Scientist: The target is the flagellar secretion chaperone FliS from Gammaproteobacteria: MDSYTGVTDASPHQLVQMLLEGALKKIAIVKGLMLRKEIAKKGEVMGQALAIIAGLRSSLDFSAGGDLAVNLDNIYEYVERRLLKANLENNVELLDESTRLINEIKAGWEAIPEESRSRPSEDISVAS

The starting nanobody, numbered sequentially along its chain, is: QVQLVESGGSLVQPGGSLRLSCAASGRTFSLYPMGWFRQAPGKEREFVAAIEFIGDSTNYADSAKGRFTLSRDNTKNTVYLQMNSLKPDDTAVYYCAAGSYKRGPTSPEAYSYWGQGTQVTVSS

Co-folded model of the target and the binder:
């Protein structure tokens, strides 16, 4: 899927996968900027990472997703708090923690059978 | 969904040790908080320990603190309960459970998926 543009043929599940990967990429960039002390640029890219996480949270379907949706929302909320703290304190350990958590979500997301998935990503990908 | 299978229950002497395992099916294992409960004959199911995905959060019943250690190995989809300094009062069927963050971890109602149980007996 990474070999395609993704936008034209991406399923709702694939769109969430791309957002998770995008968040990981932005966090990695923030880590590098933080270590190089490029503070203004670090703040800009951190804002982009936080926007991706907020989008993931807003796309959750609690009526269809049950325990999984509740669990994901709690994990995303924690990640948001840790990223905000990392940004204020320039603390790379909190970035590493956030990366580990997002990777766990990504692994669990990849394991969900297509027929069992909720539609939070379809709302993102479909113009109404 | 999540299917849970407990193992490791056996007969041990007071003061002994035992490690319980809970193997989970499904690749979403890491997205669920996990708990251990126990039930002695004629008693209600009671909370023993829970481990959450987020942060360092483990919770232990007062009866388990200092003696039991809960750990999680996501690469094996397994939760372990190391039980040390076992007492006759610890005799019970031990159940592994998986739930959601929406309710507190000590309530059985917080958990949607349950294993079959494994018997632990502590006696001379």

Colleague: Every structure and change in binding we discuss is computed, not measured.

Scientist: What happens with S30->K in CDR1 and Y113->W in CDR3?

Colleague: The pair is predicted to weaken binding relative to the starting design, our first reference. Binder S30 hydrogen-bonds to target E104, while binder Y113 grazes target D67. The candidate cannot be placed reliably on FliS, and either larger side chain could be responsible.

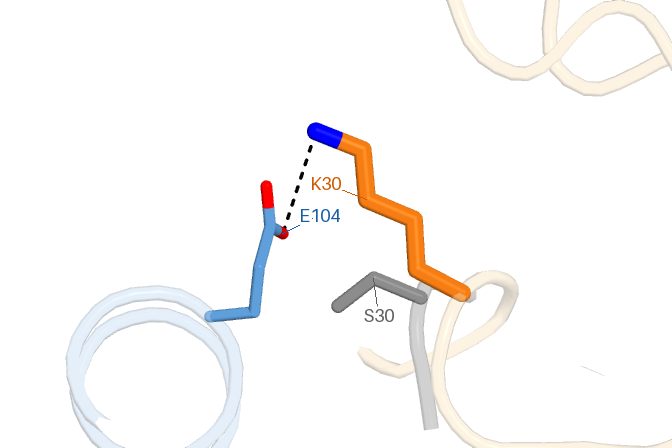
S30->K near target E104, with the old side chain in gray, the new one in orange and target residues in blue. Only one of the repeated predictions is pictured each time, with dashes for its possible hydrogen bonds; the description keeps to bonds found in a majority of the models.

Scientist: And S30->V alone?

Colleague: That is expected to hurt as well. Its binding geometry is uncertain, but valine has no hydroxyl to offer target E104, so losing that hydrogen bond is a plausible cause.

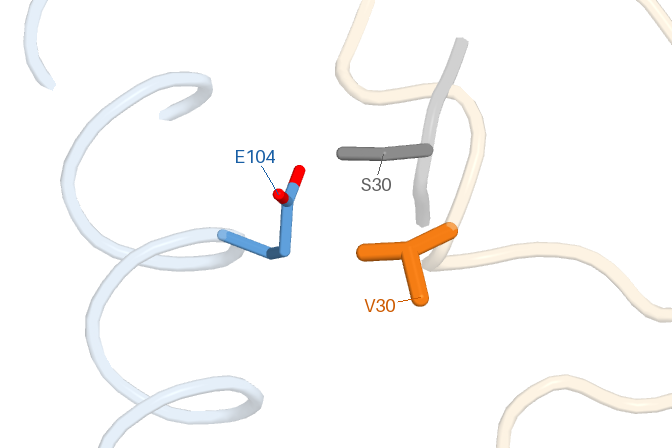
S30->V beside target E104.

Scientist: What about S100->K in CDR3?

Colleague: It is predicted to destabilize the complex severely. The serine rests against target D67. Lysine might seem a natural partner for an aspartate, yet no dependable arrangement emerges. Perhaps the site is too tight for so long a side chain.

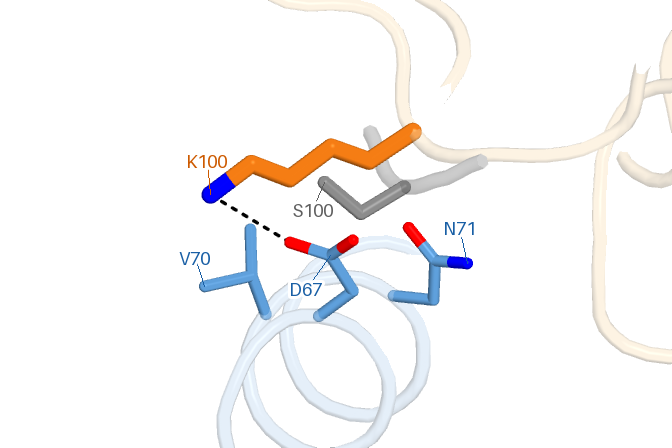
S100->K with target D67, V70 and N71.

Scientist: How does P33->S in CDR1 fare?

Colleague: Binding is predicted to weaken sharply. The proline only brushes target N71, so contacts hardly explain it, and the candidate's placement is unresolved. Proline restricts the backbone and may hold the loop in a useful shape.

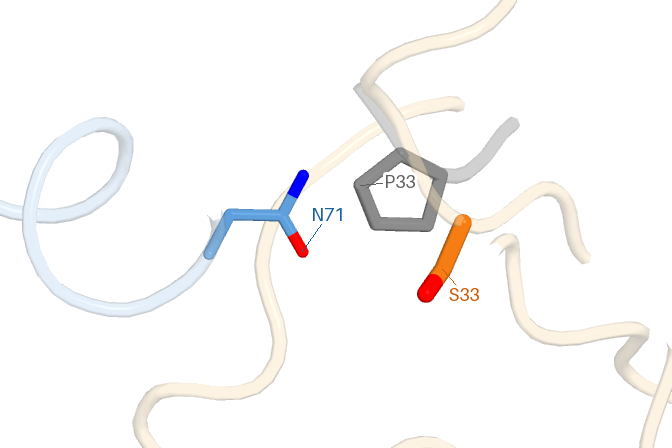
P33->S near target N71.

Scientist: Suppose we combine F53->N in CDR2 with S100->T in CDR3.

Colleague: Together they are predicted to strengthen binding, and this becomes the reference. Binder F53 lies against target I75, L101 and E104; asparagine trades that packing for a hydrogen bond to E104. An amide may suit that carboxylate better than a nonpolar ring does. Threonine, still small and neutral, keeps the contact with target D67. Neither mutation can claim the credit alone.

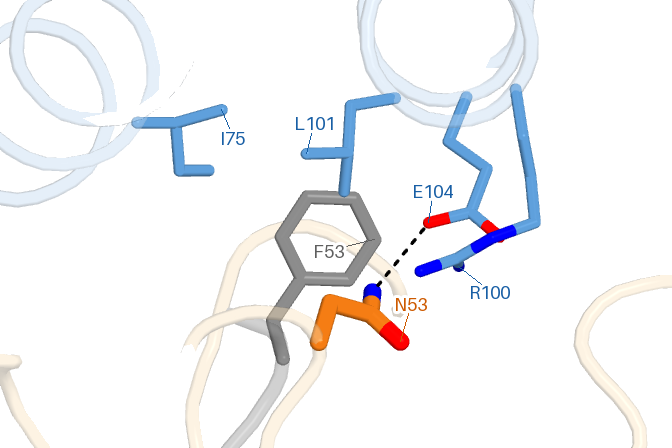
F53->N with target I75, R100, L101 and E104.

Scientist: What do P33->V in CDR1 and Y101->L in CDR3 do?

Colleague: They are expected to hurt badly. Binder Y101 hydrogen-bonds through its backbone to target N71 and sits against target N71, N74 and I75. This candidate gives up both that aromatic ring and the proline beside N71, and has no trustworthy position on the target. The proline's loss may contribute, as P33->S suggests.

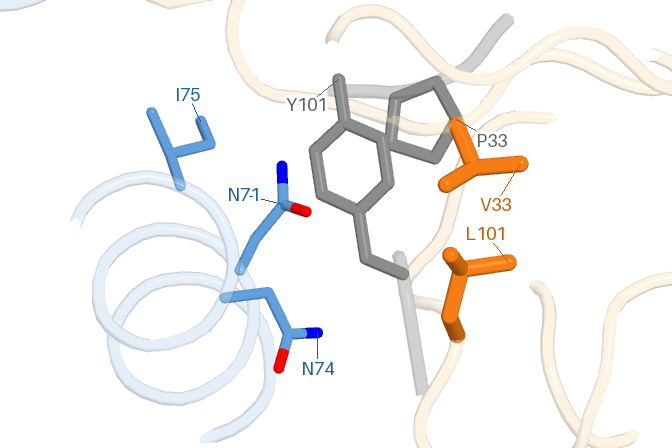
Y101->L and P33->V with target N71, N74 and I75.

Scientist: And T100->D with E109->D, both in CDR3?

Colleague: The prediction is much weaker binding. Binder T100 touches target D67, whereas binder E109 has no lasting contact. An aspartate at 100 could repel D67, but the new geometry is unclear and the second mutation may also matter.

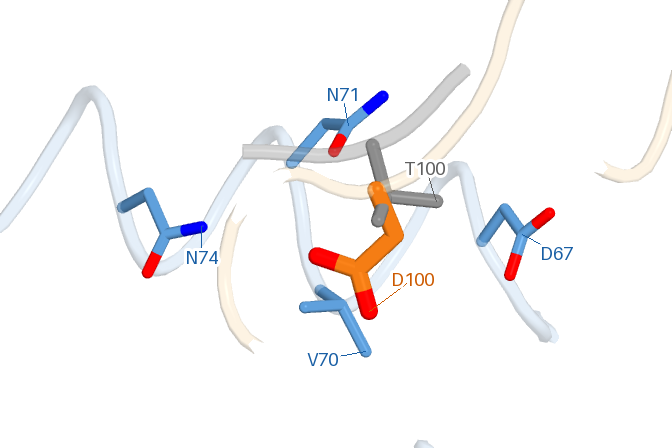
T100->D with target D67, V70, N71 and N74.

Scientist: What comes of Y101->V?

Colleague: It is predicted to destabilize the complex. The backbone hydrogen bond to target N71 survives, as does contact with target N74, but packing against N71 and I75 disappears. Valine seems too small to cover the surface that tyrosine does.

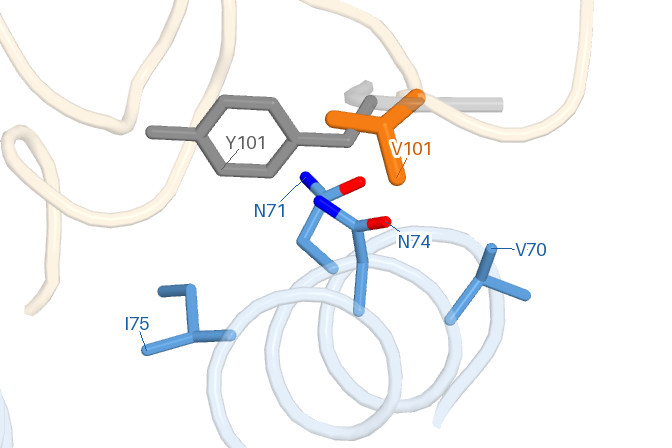
Y101->V with target V70, N71, N74 and I75.

Scientist: How about I54->T in CDR2?

Colleague: Expect it to hurt considerably. The isoleucine nestles among target I75, Y78 and L101, a largely hydrophobic patch. Threonine is shorter and more polar, so it probably fills the patch poorly, though the prediction settles on no clear binding mode.

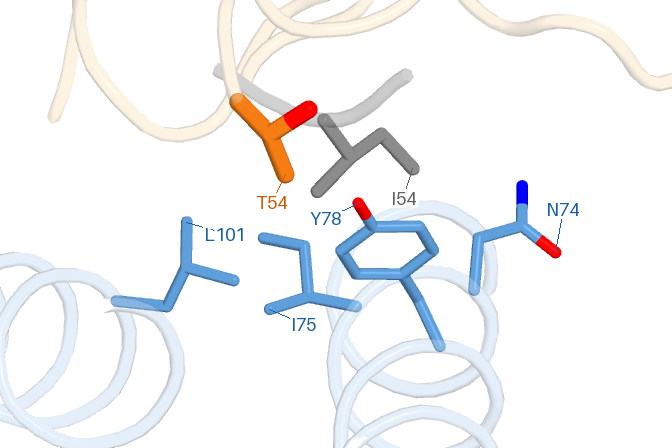
I54->T with target N74, I75, Y78 and L101.

Scientist: What does Y101->L do by itself?

Colleague: Leucine is predicted to weaken binding. Like valine, it keeps the backbone bond to target N71 and contact with target N74, but loses the packing on N71 and I75. Binder K102 now touches target N74, apparently without making up the difference. The setback is milder than with P33->V included, which suggests that mutation carries its own cost.

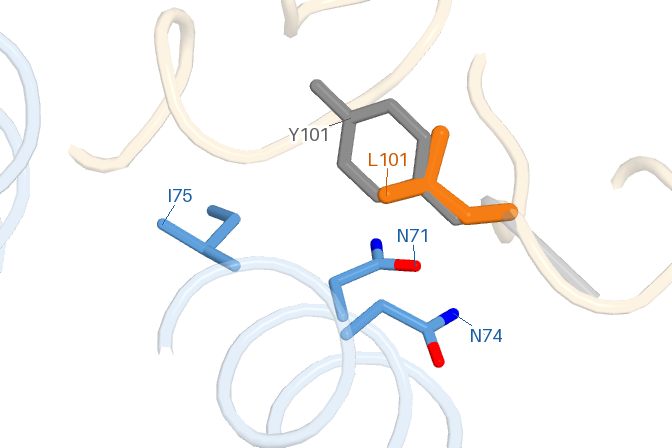
Y101->L with target N71, N74 and I75.

Scientist: And Y32->M in CDR1?

Colleague: A large destabilization of the complex is predicted. The tyrosine only skims target D67, L68 and N71, and the methionine version cannot be positioned with confidence. Such light contacts leave the result unexplained, although the ring might support the surrounding loops.

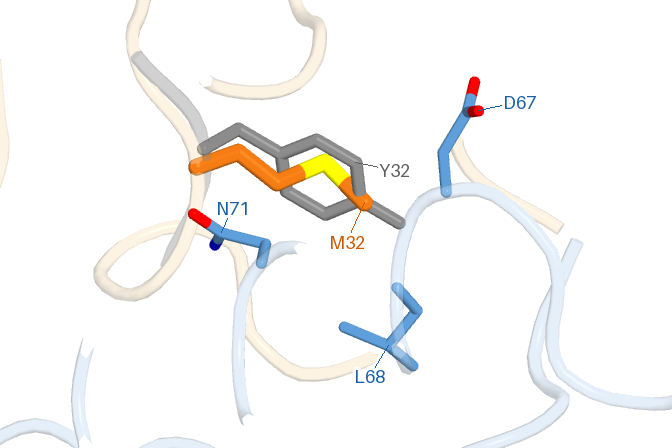
Y32->M with target D67, L68 and N71.

Scientist: What about R27->V, also in CDR1?

Colleague: It is expected to help, and we carry it into the reference. Neither the arginine at this stage nor the valine makes steady contact with FliS, so the contacts offer no explanation.

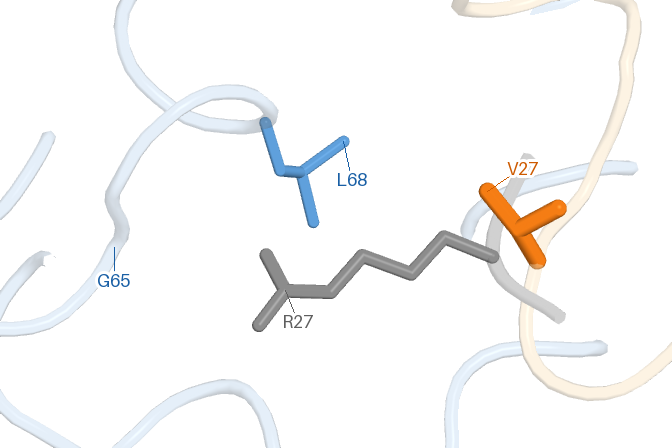
R27->V with target G65 and L68.

Scientist: Consider D56->E in CDR2 with S112->D in CDR3.

Colleague: That combination is predicted to weaken binding greatly. Binder D56 forms a salt bridge with target R100, and binder S112 hydrogen-bonds to target D67. Glutamate keeps the charge but changes the reach, while aspartate at 112 could set two negative charges together. Both are only possibilities, since the mutations come as a pair and the resulting arrangement is unreliable.

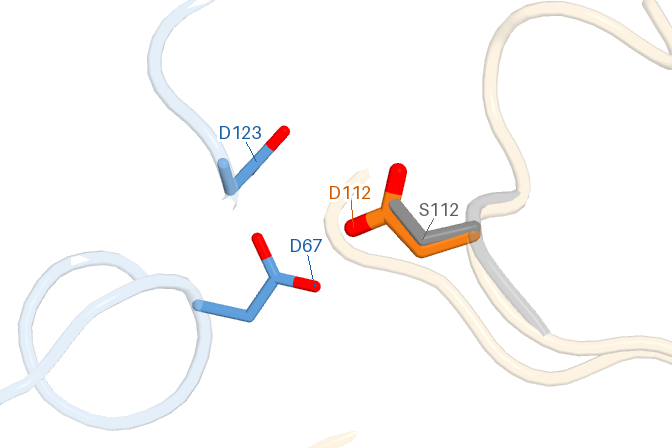
S112->D laid onto the earlier design's pose, with target D67 and D123.

Scientist: What happens with G55->P in CDR2?

Colleague: It is predicted to stabilize the complex substantially, making this the new reference. Glycine has only glancing contact with target Y78 and E97, whereas proline settles against Y78. Its ring offers nonpolar surface and may also stiffen the loop. Elsewhere, binder S30 regains its hydrogen bond to target E104, which the preceding reference lacks, and binder L31 shifts from target L72 to I75. Binder T28 loses contact with target G108, and binder Y101 with I75.

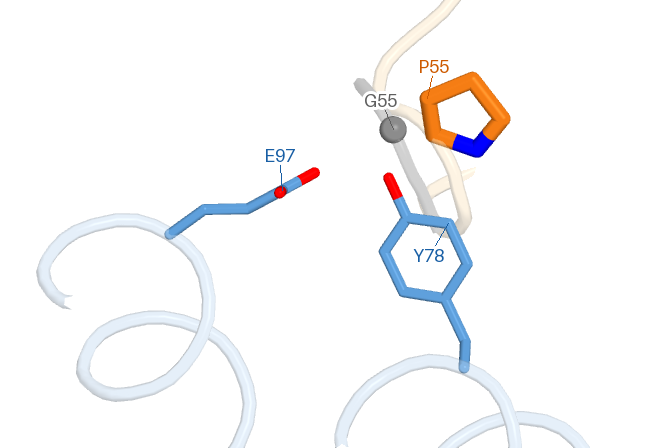
G55->P with target Y78 and E97.

Scientist: And S30->P in CDR1 with Y101->A in CDR3?

Colleague: They are expected to hurt a great deal. Proline touches target E104 but cannot supply the serine's hydrogen bond. Alanine keeps the backbone bond to target N71 and contact with target N74, yet no longer packs against N71. Binder T28 returns to target G108. Both losses echo earlier candidates, but their shares cannot be separated.

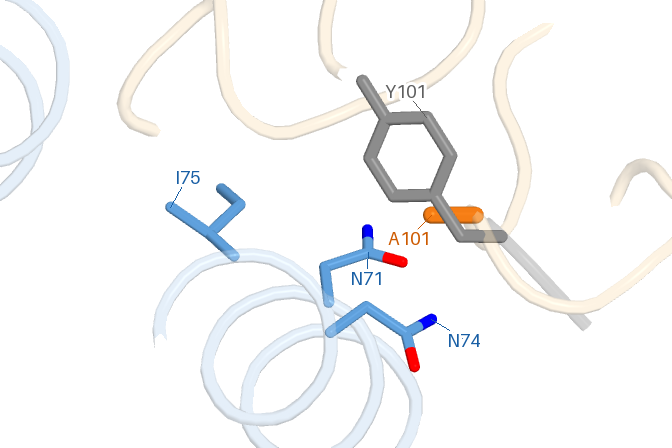
Y101->A with target N71, N74 and I75.

Scientist: Which design comes out best overall?

Colleague: The one carrying R27->V, F53->N, G55->P and S100->T. It has a confidently modelled interface and is predicted to bind far more strongly than the start.

Its sequence is: QVQLVESGGSLVQPGGSLRLSCAASGVTFSLYPMGWFRQAPGKEREFVAAIENIPDSTNYADSAKGRFTLSRDNTKNTVYLQMNSLKPDDTAVYYCAAGTYKRGPTSPEAYSYWGQGTQVTVSS

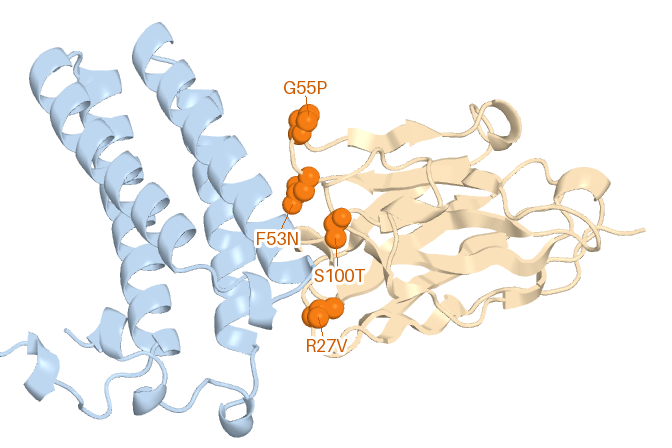
The whole final complex, with the target in pale blue, the binder in pale orange and the side chains that differ from the start as orange spheres.

Scientist: So what does this target want from a binder?

Colleague: The predictions favor nonpolar side chains against its hydrophobic helical surface. Binder L31 covers target L68, I75 and I105, binder I54 fills the patch around I75, Y78 and L101, and binder P55 adds packing on Y78.

They favor neutral hydrogen-bond donors near the target's acidic residues. Binder S30 and N53 engage E104, with N53 also bonding to target R100, and binder S112 engages D67. A small neutral residue at binder position 100 also suits D67, with the caveat that T100 and N53 are only assessed together.

Target N71 takes backbone hydrogen bonds from binder L31, G99 and Y101, and tyrosine is favored over smaller aliphatic residues at 101. Binder Y32 and P33 are worth keeping despite their modest contacts, and valine is preferred to arginine at 27 for reasons that remain unclear.

The predictions argue against removing the hydroxyl at 30, making 54 smaller and polar, or putting lysine at 100. Aspartate at 100 or 112, next to target D67, also looks unfavorable, though that evidence comes only from paired mutations.